# A nanobody against a helical face of a ribonuclease

A tyrosine projects from a helix of the target, a ribonuclease from unclassified Candidatus Omnitrophota, offering a ring for packing and a hydroxyl for hydrogen bonding. The starting nanobody met this region with its three binding loops (CDR1, CDR2 and CDR3) and part of its framework.

Target sequence: MIVGVDEAGRGPLAGCVVACALYIKDKRKIINPELPKISSDYGYFRGSGKLIVKDSKKLSPLQREITFEQFRENTVFSVGLATPKEIDRLNILKATFVAFERAIAGLLKSYPRLKRADFIIDGNRFSTNIPIKYQCVVKADESVLEAAFASIVAKLFRDYLMGVADMCFPEWDFMKHKGYPTQEHIDIIEKYSLCPLHRRSFAPCHPEKGHTTNQRR

Starting nanobody: DVQLVESGGGLVNPGGSLRLSCAASGRTISDLAVGWFRQAPGKEREFVVAILWQDLIFDAVSLEGRFTISRDNAKNTVYLQINSLRPEDTAVYYCASKAFGPLRGPLGDAGYTYWGQGTLVTVSS

The predicted pose of the binder on its target:
């Protein structure tokens, strides 16, 4: 039994870091990927049943959703997150570990049999008091199917959270840059300062720049 | 295809309390983020509070904890409890939602915000 664990959102200036822990129920049902032909009608996105299983970072948002829909019934997973305030209090590395632990704990709560699984953590560092067998694998999302699927889920959930952030704090345009330090996002921070979702411990958001927290909407 | 209907607005005295409801249809509320917004006469609409997946809450900075959001998945409904009402809380209150994912249909339209019709809260001065 293998559980893959991966995160999204370590680099952004705003929003949560999101982690997913994922187990595939039956690997025999996984077909080697071809990119499905995408239609404007949602009902035609399911294609021939083939699955995009590699290099989730190269998938478009739509391709990630189609791939998720193809594998969701054959997987069990849990998502955990760490907030901007937790990131500021701990740092991004330790906050990522907290997100991993929350995802793992949620998965084990729902599926206790997975205590015996081998946990493959994407990256080169992890530490935990959770009594599991784990190893860190650099770029596990390119070599371990469970980690690749976990990466897709983490990205989808984080993109959703940033869409909600855009609804709540539209002046910062989170739908476009997802909180990443693009020139557009930096320019918006200079104009409107920070919103409550900004990571104040990250350099562009640091208090020494005179930024305040705004709610202009 | 997500529809939101607010209710529970009315006239209240200063210091009173009110519970607003946002009933959702077309999607299961646990798959949605739901936010409350308000628009006072002559002012722009402002964000109040939102509840997200796994009960993550986004709060507006200025509201001093008088506004509490909750969700009842069995009734497919989100609630806004407003305590210690003040005349400046007089506004039309809207709920709004985003569906998960960029696809249309069961996952909804990422980037599209669904708005309710609003419910009026009047706090007597």
């Amino acid at each position: 039994m293998i559980v893959g664990v991966d995160e999204a959102g370590r680099g952004p200036l705003a929003g949560c870091v999101v982690a997913c822990a994922l187990y595939i129920k039956d690997k025999r049902k996984i077909i080697n990927p071809e990119l499905p032909k995408i239609s404007s009608d949602y009902g035609y996105f399911r294609g021939s049943g083939k699955l995009i299983v590699k290099d989730s970072k190269k998938l478009s948002p739509l391709q990630r959703e189609i791939t998720f829909e193809q594998f969701r019934e054959n997987t069990v997973f849990s998502v955990g997150l760490a907030t901007p305030k937790e990131i500021d209090r701990l740092n991004i590395l330790k906050a990522t570990f907290v997100a991993f632990e929350r995802a793992i704990a949620g998965l084990l709560k729902s599926y206790p049999r997975l205590k015996r699984a081998d946990f493959i953590i994407d990256g080169n560092r992890f530490s935990t008091n959770i009594p599991i067998k784990y190893q860190c694998v650099v770029k596990a999302d390119e070599s371990v199917l469970e980690a690749a699927f976990a990466s897709i889920v983490a990205k989808l959930f984080r993109d959703y959270l940033m869409g909600v952030a855009d609804m709540c704090f539209p002046e910062w345009d989170f739908m476009k840059h997802k909180g990443y330090p693009t020139q557009e996002h930096i320019d918006i921070i200079e104009k409107y300062s920070l919103c409550p979702l900004h990571r104040r411990s990250f350099a562009p958001c640091h208090p020494e720049k005179g930024h305040t927290t705004n709610q202009r909407r | 295809d997500v529809q939101l209907v607010e209710s529970g607005g009315g006239l209240v005295n200063p210091g009173g309390s009110l519970r607003l409801s946002c009933a959702a249809s077309g999607r299961t509320i646990s798959d949605l983020a739901v936010g409350w917004f308000r628009q006072a006469p002559g002012k722009e609409r402002e964000f109040v509070v939102a509840i997200l997946w796994q009960d993550l809450i986004f709060d507006a900075v200025s509201l001093e904890g008088r506004f509490t959001i909750s969700r009842d998945n069995a009734k497919n409904t989100v609630y806004l409890q407003i305590n210690s009402l003040r005349p400046e809380d007089t506004a039309v209150y809207y709920c709004a939602s985003k569906a998960f994912g960029p696809l249309r249909g069961p996952l909804g339209d990422a980037g599209y915000t669904y708005w309710g019709q609003g419910t009026l809260v009047t706090v007597s001065s």

All structures, and every gain, loss or lack of change in stability, were estimated by computation rather than measured. Each design was compared with its parent, the best design up to that point. Residues belong to the nanobody unless marked as the target's.

## CDR1 and CDR2 along the helix

The first design, L56F+F58Q, replaced a leucine that grazed target C16, L81, T83 and L161 and a phenylalanine lying against target V164, A165 and L197. It was predicted to destabilize the complex severely, and no reliable binding pose emerged. Polar glutamine probably suited this hydrophobic patch poorly, although the added bulk at 56 may have contributed.

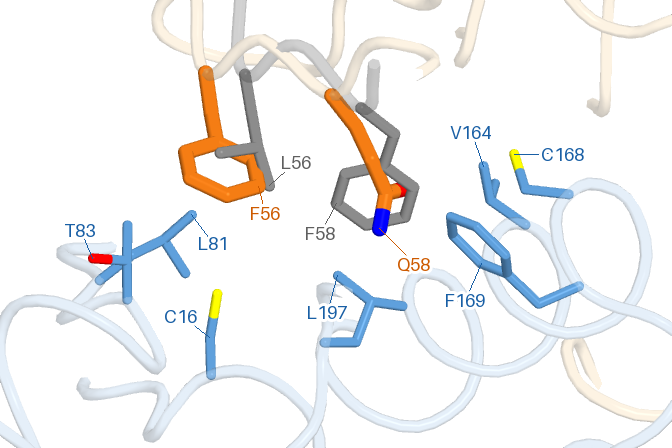
L56F+F58Q is shown near target L81, V164 and L197, with old side chains gray, new ones orange and target residues blue. These views use one predicted model apiece and draw its polar contacts as dashes; the description keeps to bonds found in a majority of the models.

In A33W+W53I, the outgoing alanine had nestled against target Y160 and V164, its backbone hydrogen-bonded to that tyrosine, while W53 had covered target V79 and F157. Strong destabilization was predicted. The nanobody could not be placed with confidence, perhaps because tryptophan did not fit so close to the helix.

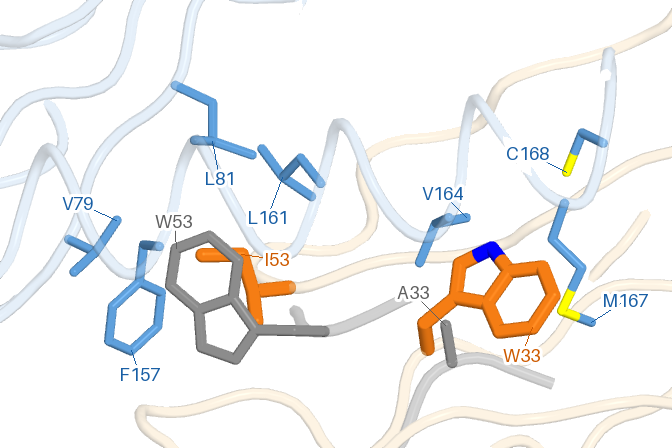
A33W+W53I appears with target V79, F157 and V164.

## The base of CDR3

G35Q+K98R altered a glycine at the edge of target M167 and a lysine that lay along target G163, V164 and M167, with a backbone hydrogen bond to target Y160. The pair was predicted to destabilize the complex greatly. Q35 gained a hydrogen bond to target Y160, but the pose shifted: A33 lost its own bond, A33 and L52 left target V164, and R98 left target M167. The larger side chains may have displaced their neighbors.

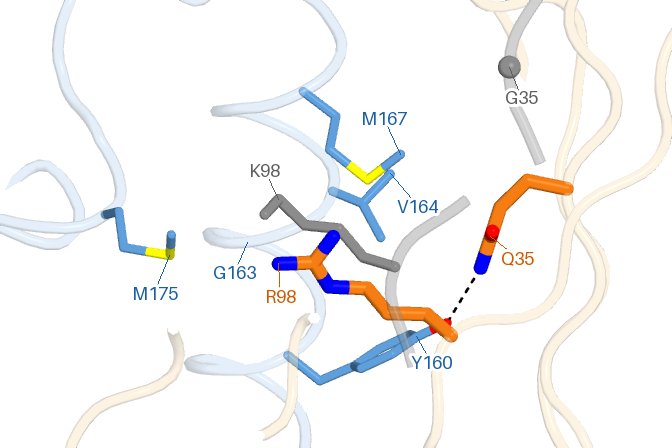
G35Q+K98R is drawn beside target Y160, V164 and M167.

K98R+A99K combined the same lysine swap with one at an alanine that brushed target Y160. Again the prediction was a large loss of stability. In a shifted pose, R98 kept the backbone bond but lost target M167. R104 gained a backbone hydrogen bond to target E65, apparently too little compensation, as F58 also left target A165 and L103 left target Y42.

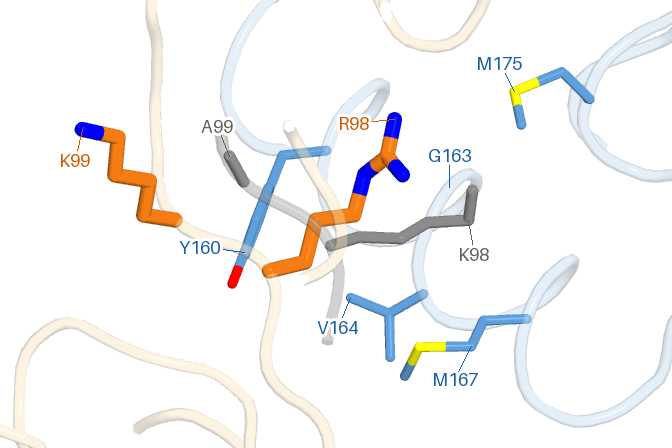
Target Y160, G163 and M167 accompany K98R+A99K.

K98D+G105D put aspartates in place of that helix-hugging lysine and a glycine with no lasting target contact. This was predicted to destabilize the complex sharply, and it gave no dependable pose. Aspartate lacks the long hydrocarbon stem that lysine probably used for packing, though losing glycine could also have strained the loop.

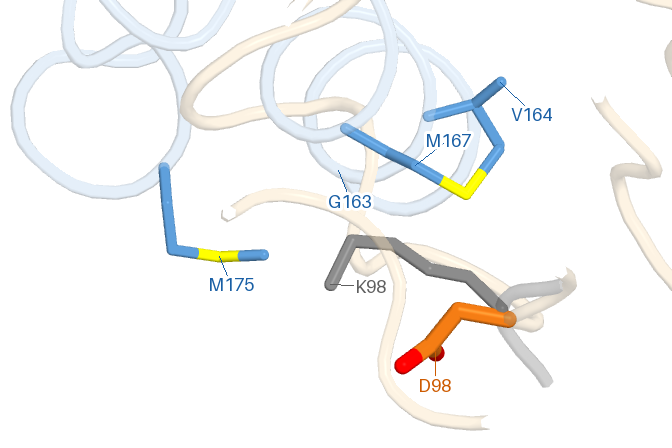
K98D is overlaid on the parent's pose near target G163, V164 and M167.

## The rim of the interface

Q54Y+T113M exchanged a glutamine hydrogen-bonded to the backbone of target V79 and a threonine resting on target M167. The complex was predicted to be far less stable. With no trustworthy pose to inspect, loss of the glutamine's bond to the target strand was only a plausible explanation.

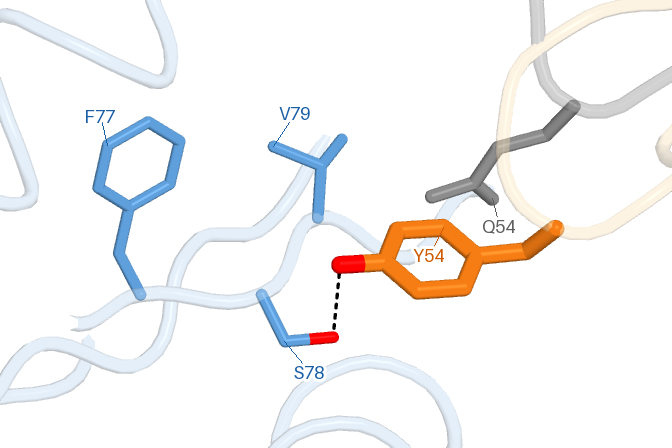
Q54Y is shown beside target F77, S78 and V79.

L32Y+D59G changed two residues with only glancing contacts, L32 with target Y160 and D59 with target F169 and P196. The swaps were predicted to destabilize the complex heavily. Y32 gained no packing and G59 lost touch, while F58 left target A165 and V61 left target P196. A flexible glycine may have loosened the segment carrying those two neighbors.

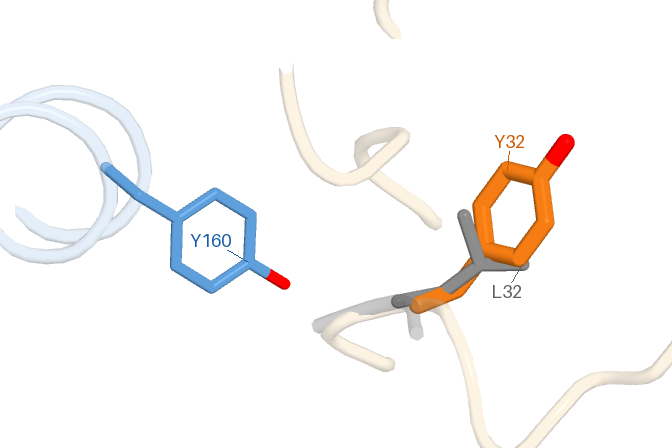
L32Y is pictured with target Y160.

Neither residue replaced in R104L+P106I had touched the target consistently. Severe destabilization was predicted, and the pose became uncertain. Direct contacts did not explain this result, though the shape of CDR3 may have changed.

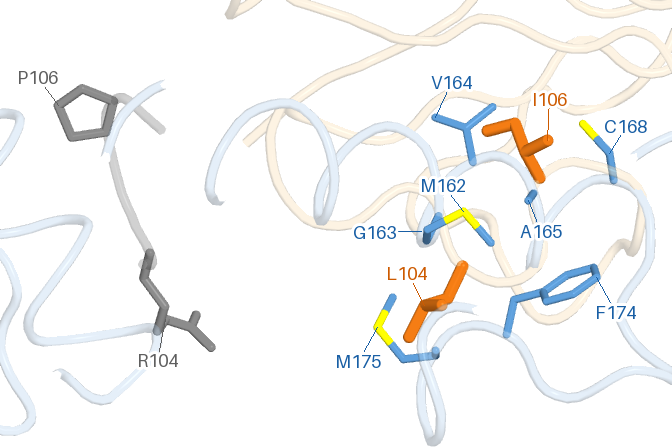
R104L+P106I is laid onto the parent's pose, with target M162, C168, F174 and M175 drawn.

L32S+K98R replaced the leucine skimming target Y160 and the lysine lying across target G163, V164 and M167. It too was predicted to destabilize the complex greatly. The pose moved, bringing L56 onto target V79 and F157 and F100 onto target F68, but separating A33 and L52 from target V164 and F47 from target F169. Every R98 design had shifted and lost that position's packing on target M167, which implicated arginine, although it was never tested alone.

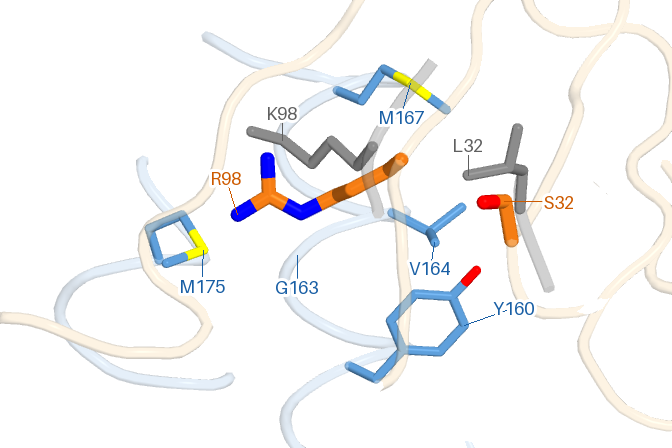
L32S+K98R appears alongside target Y160, V164 and M167.

## The CDR2 aromatics and the middle of CDR3

F58Y+P106S added a hydroxyl to the ring against target V164, A165 and L197 and removed a proline with no steady target contact. This design was predicted to stabilize the complex and became the parent. Y58 kept the packing, extended it to target C168 and hydrogen-bonded to the backbone of target L161, while S106 remained unengaged. Elsewhere P102 reached target F157, but L52 left target L161, L103 left target Y42 and K98 lost its backbone bond. Adding a hydrogen bond while preserving the ring offered a likely explanation, though an effect of serine on the loop could not be excluded.

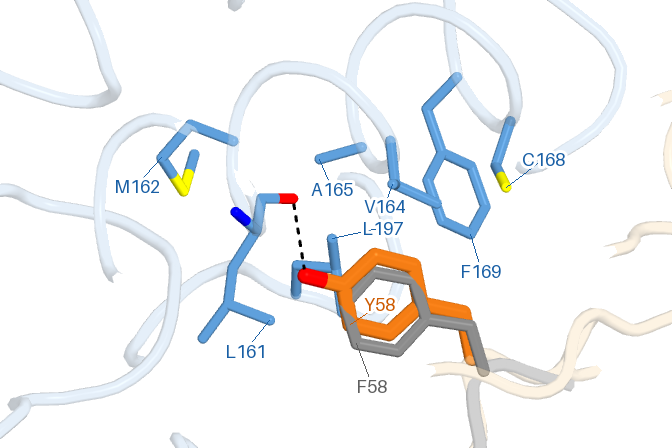
F58Y is shown among target L161, V164, A165, C168 and L197.

W53F+G101L reduced the ring on target V79 and F157 and gave a side chain to a glycine grazing target Y160. Further stabilization was predicted, and both swaps were carried forward into the new parent. F53 contacted target V79, L81, F157 and L161, and L101 leaned on target E65. A33 packed against target Y160, L52 returned to target L161, and K98 recovered its backbone bond. The smaller ring may have settled more fully between strand and helix, but neither swap could be credited alone.

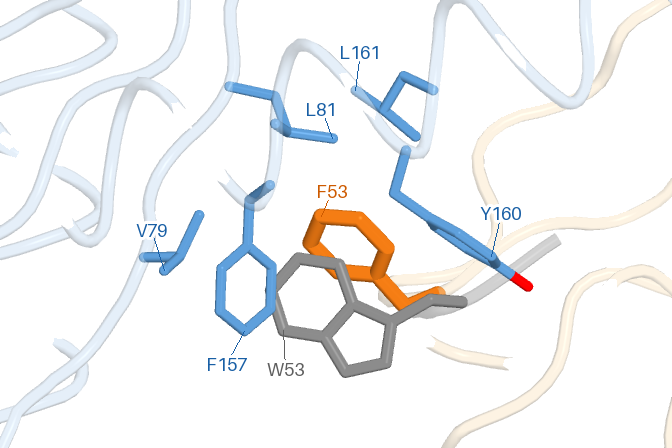
W53F is drawn with target V79, L81, F157 and L161.

## CDR3 and the surface around target C168

L107H+D109G replaced a leucine lightly touching target L62 and E65 and an aspartate that, in this parent, lay against target M175 and formed a salt bridge with target K178. Predicted stability was essentially unchanged, so the parent stayed. H107 kept the light contacts, and G109 made none that lasted. The salt bridge may have been worth little because D109 also sat near the like charge of target D159.

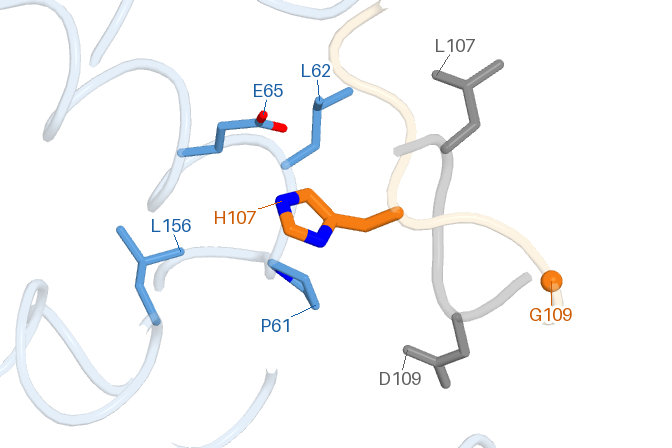
L107H+D109G is shown with the parent laid onto the new pose, near target P61, L62, E65 and L156.

A50W+T113I enlarged two residues in marginal contact with target C168 and M167, respectively. It was predicted to destabilize the complex and was dropped. Yet W50 packed against target V164, M167 and C168, and I113 against target M167. These added contacts did not account for the loss, though tryptophan may have crowded an already occupied surface.

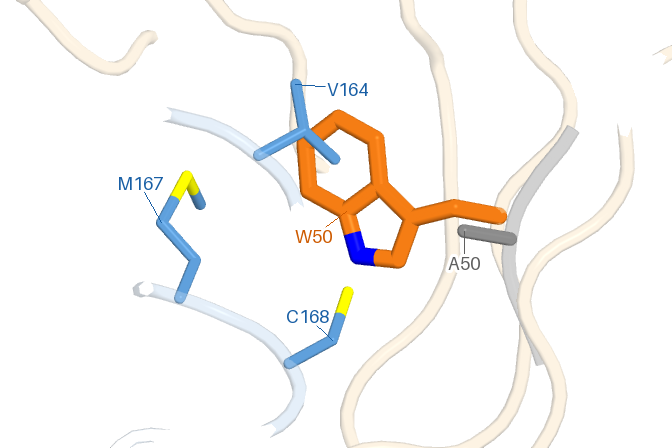
A50W appears next to target V164, M167 and C168.

In A99V+L101W, the old alanine had brushed target Y160 and the leucine had rested on target E65. The predicted effect was about neutral, and the parent was retained. V99 still only brushed the tyrosine, whereas W101 moved to target F68 and L156, apparently trading one contact surface for another of similar value.

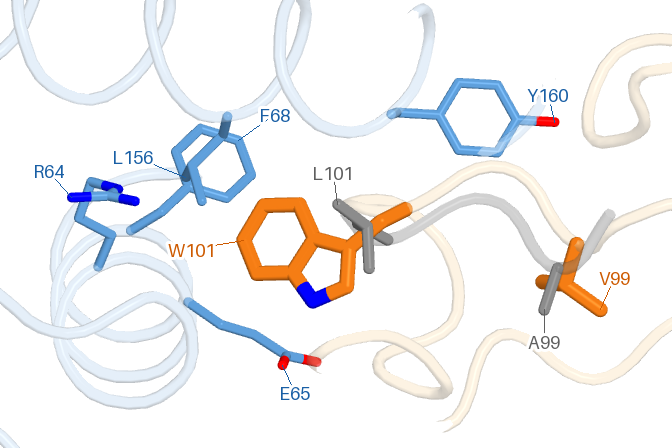
A99V+L101W is pictured with target E65, F68, L156 and Y160.

Y58R+P102H replaced the tyrosine bonded to the backbone of target L161 and a proline just reaching target E69 and R72. The pair was predicted to destabilize the complex severely, leaving no credible pose. Like glutamine earlier, arginine probably substituted poorly for a ring on this hydrophobic patch, although the proline swap may also have mattered.

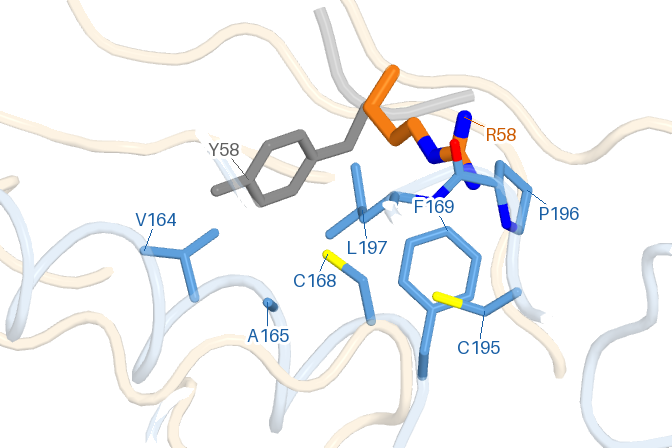
Y58R is overlaid on the parent's pose among target V164, A165, C168 and L197.

## The whole interface

The best design carried W53F+F58Y+G101L+P106S and was predicted to form a far more stable complex than the starting nanobody.

Final sequence: DVQLVESGGGLVNPGGSLRLSCAASGRTISDLAVGWFRQAPGKEREFVVAILFQDLIYDAVSLEGRFTISRDNAKNTVYLQINSLRPEDTAVYYCASKAFLPLRGSLGDAGYTYWGQGTLVTVSS

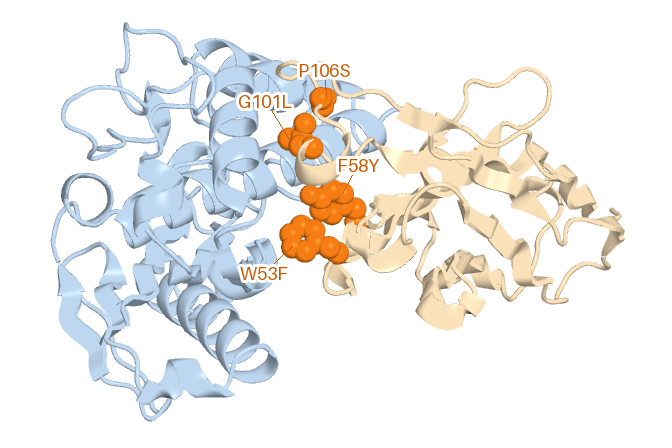
The whole final complex shows the target in pale blue, the nanobody in pale orange and the changed side chains as orange spheres.

The predictions favored close hydrophobic coverage of the target helix from F157 to C168, secured by hydrogen bonds involving backbone atoms. The preferred CDR2 had phenylalanine at 53, a hydrogen-bonding glutamine at 54 and tyrosine at 58, supported by leucines at 52 and 56. A small alanine at 33 and lysine at 98 held target Y160 through their backbones, F100 packed against it, and framework F37 and F47 covered target M167, C168 and F169. Position 101 accepted leucine or tryptophan, and the salt bridge at 109 appeared dispensable.

The predictions disfavored bulky side chains at 33, 35 and 50, arginine or aspartate at 98, loss of the ring at 58, and possibly tyrosine at 54 or glycine at 59. Because all swaps came in pairs, these preferences remained inferences, best supported at 58 and 98, where several designs agreed.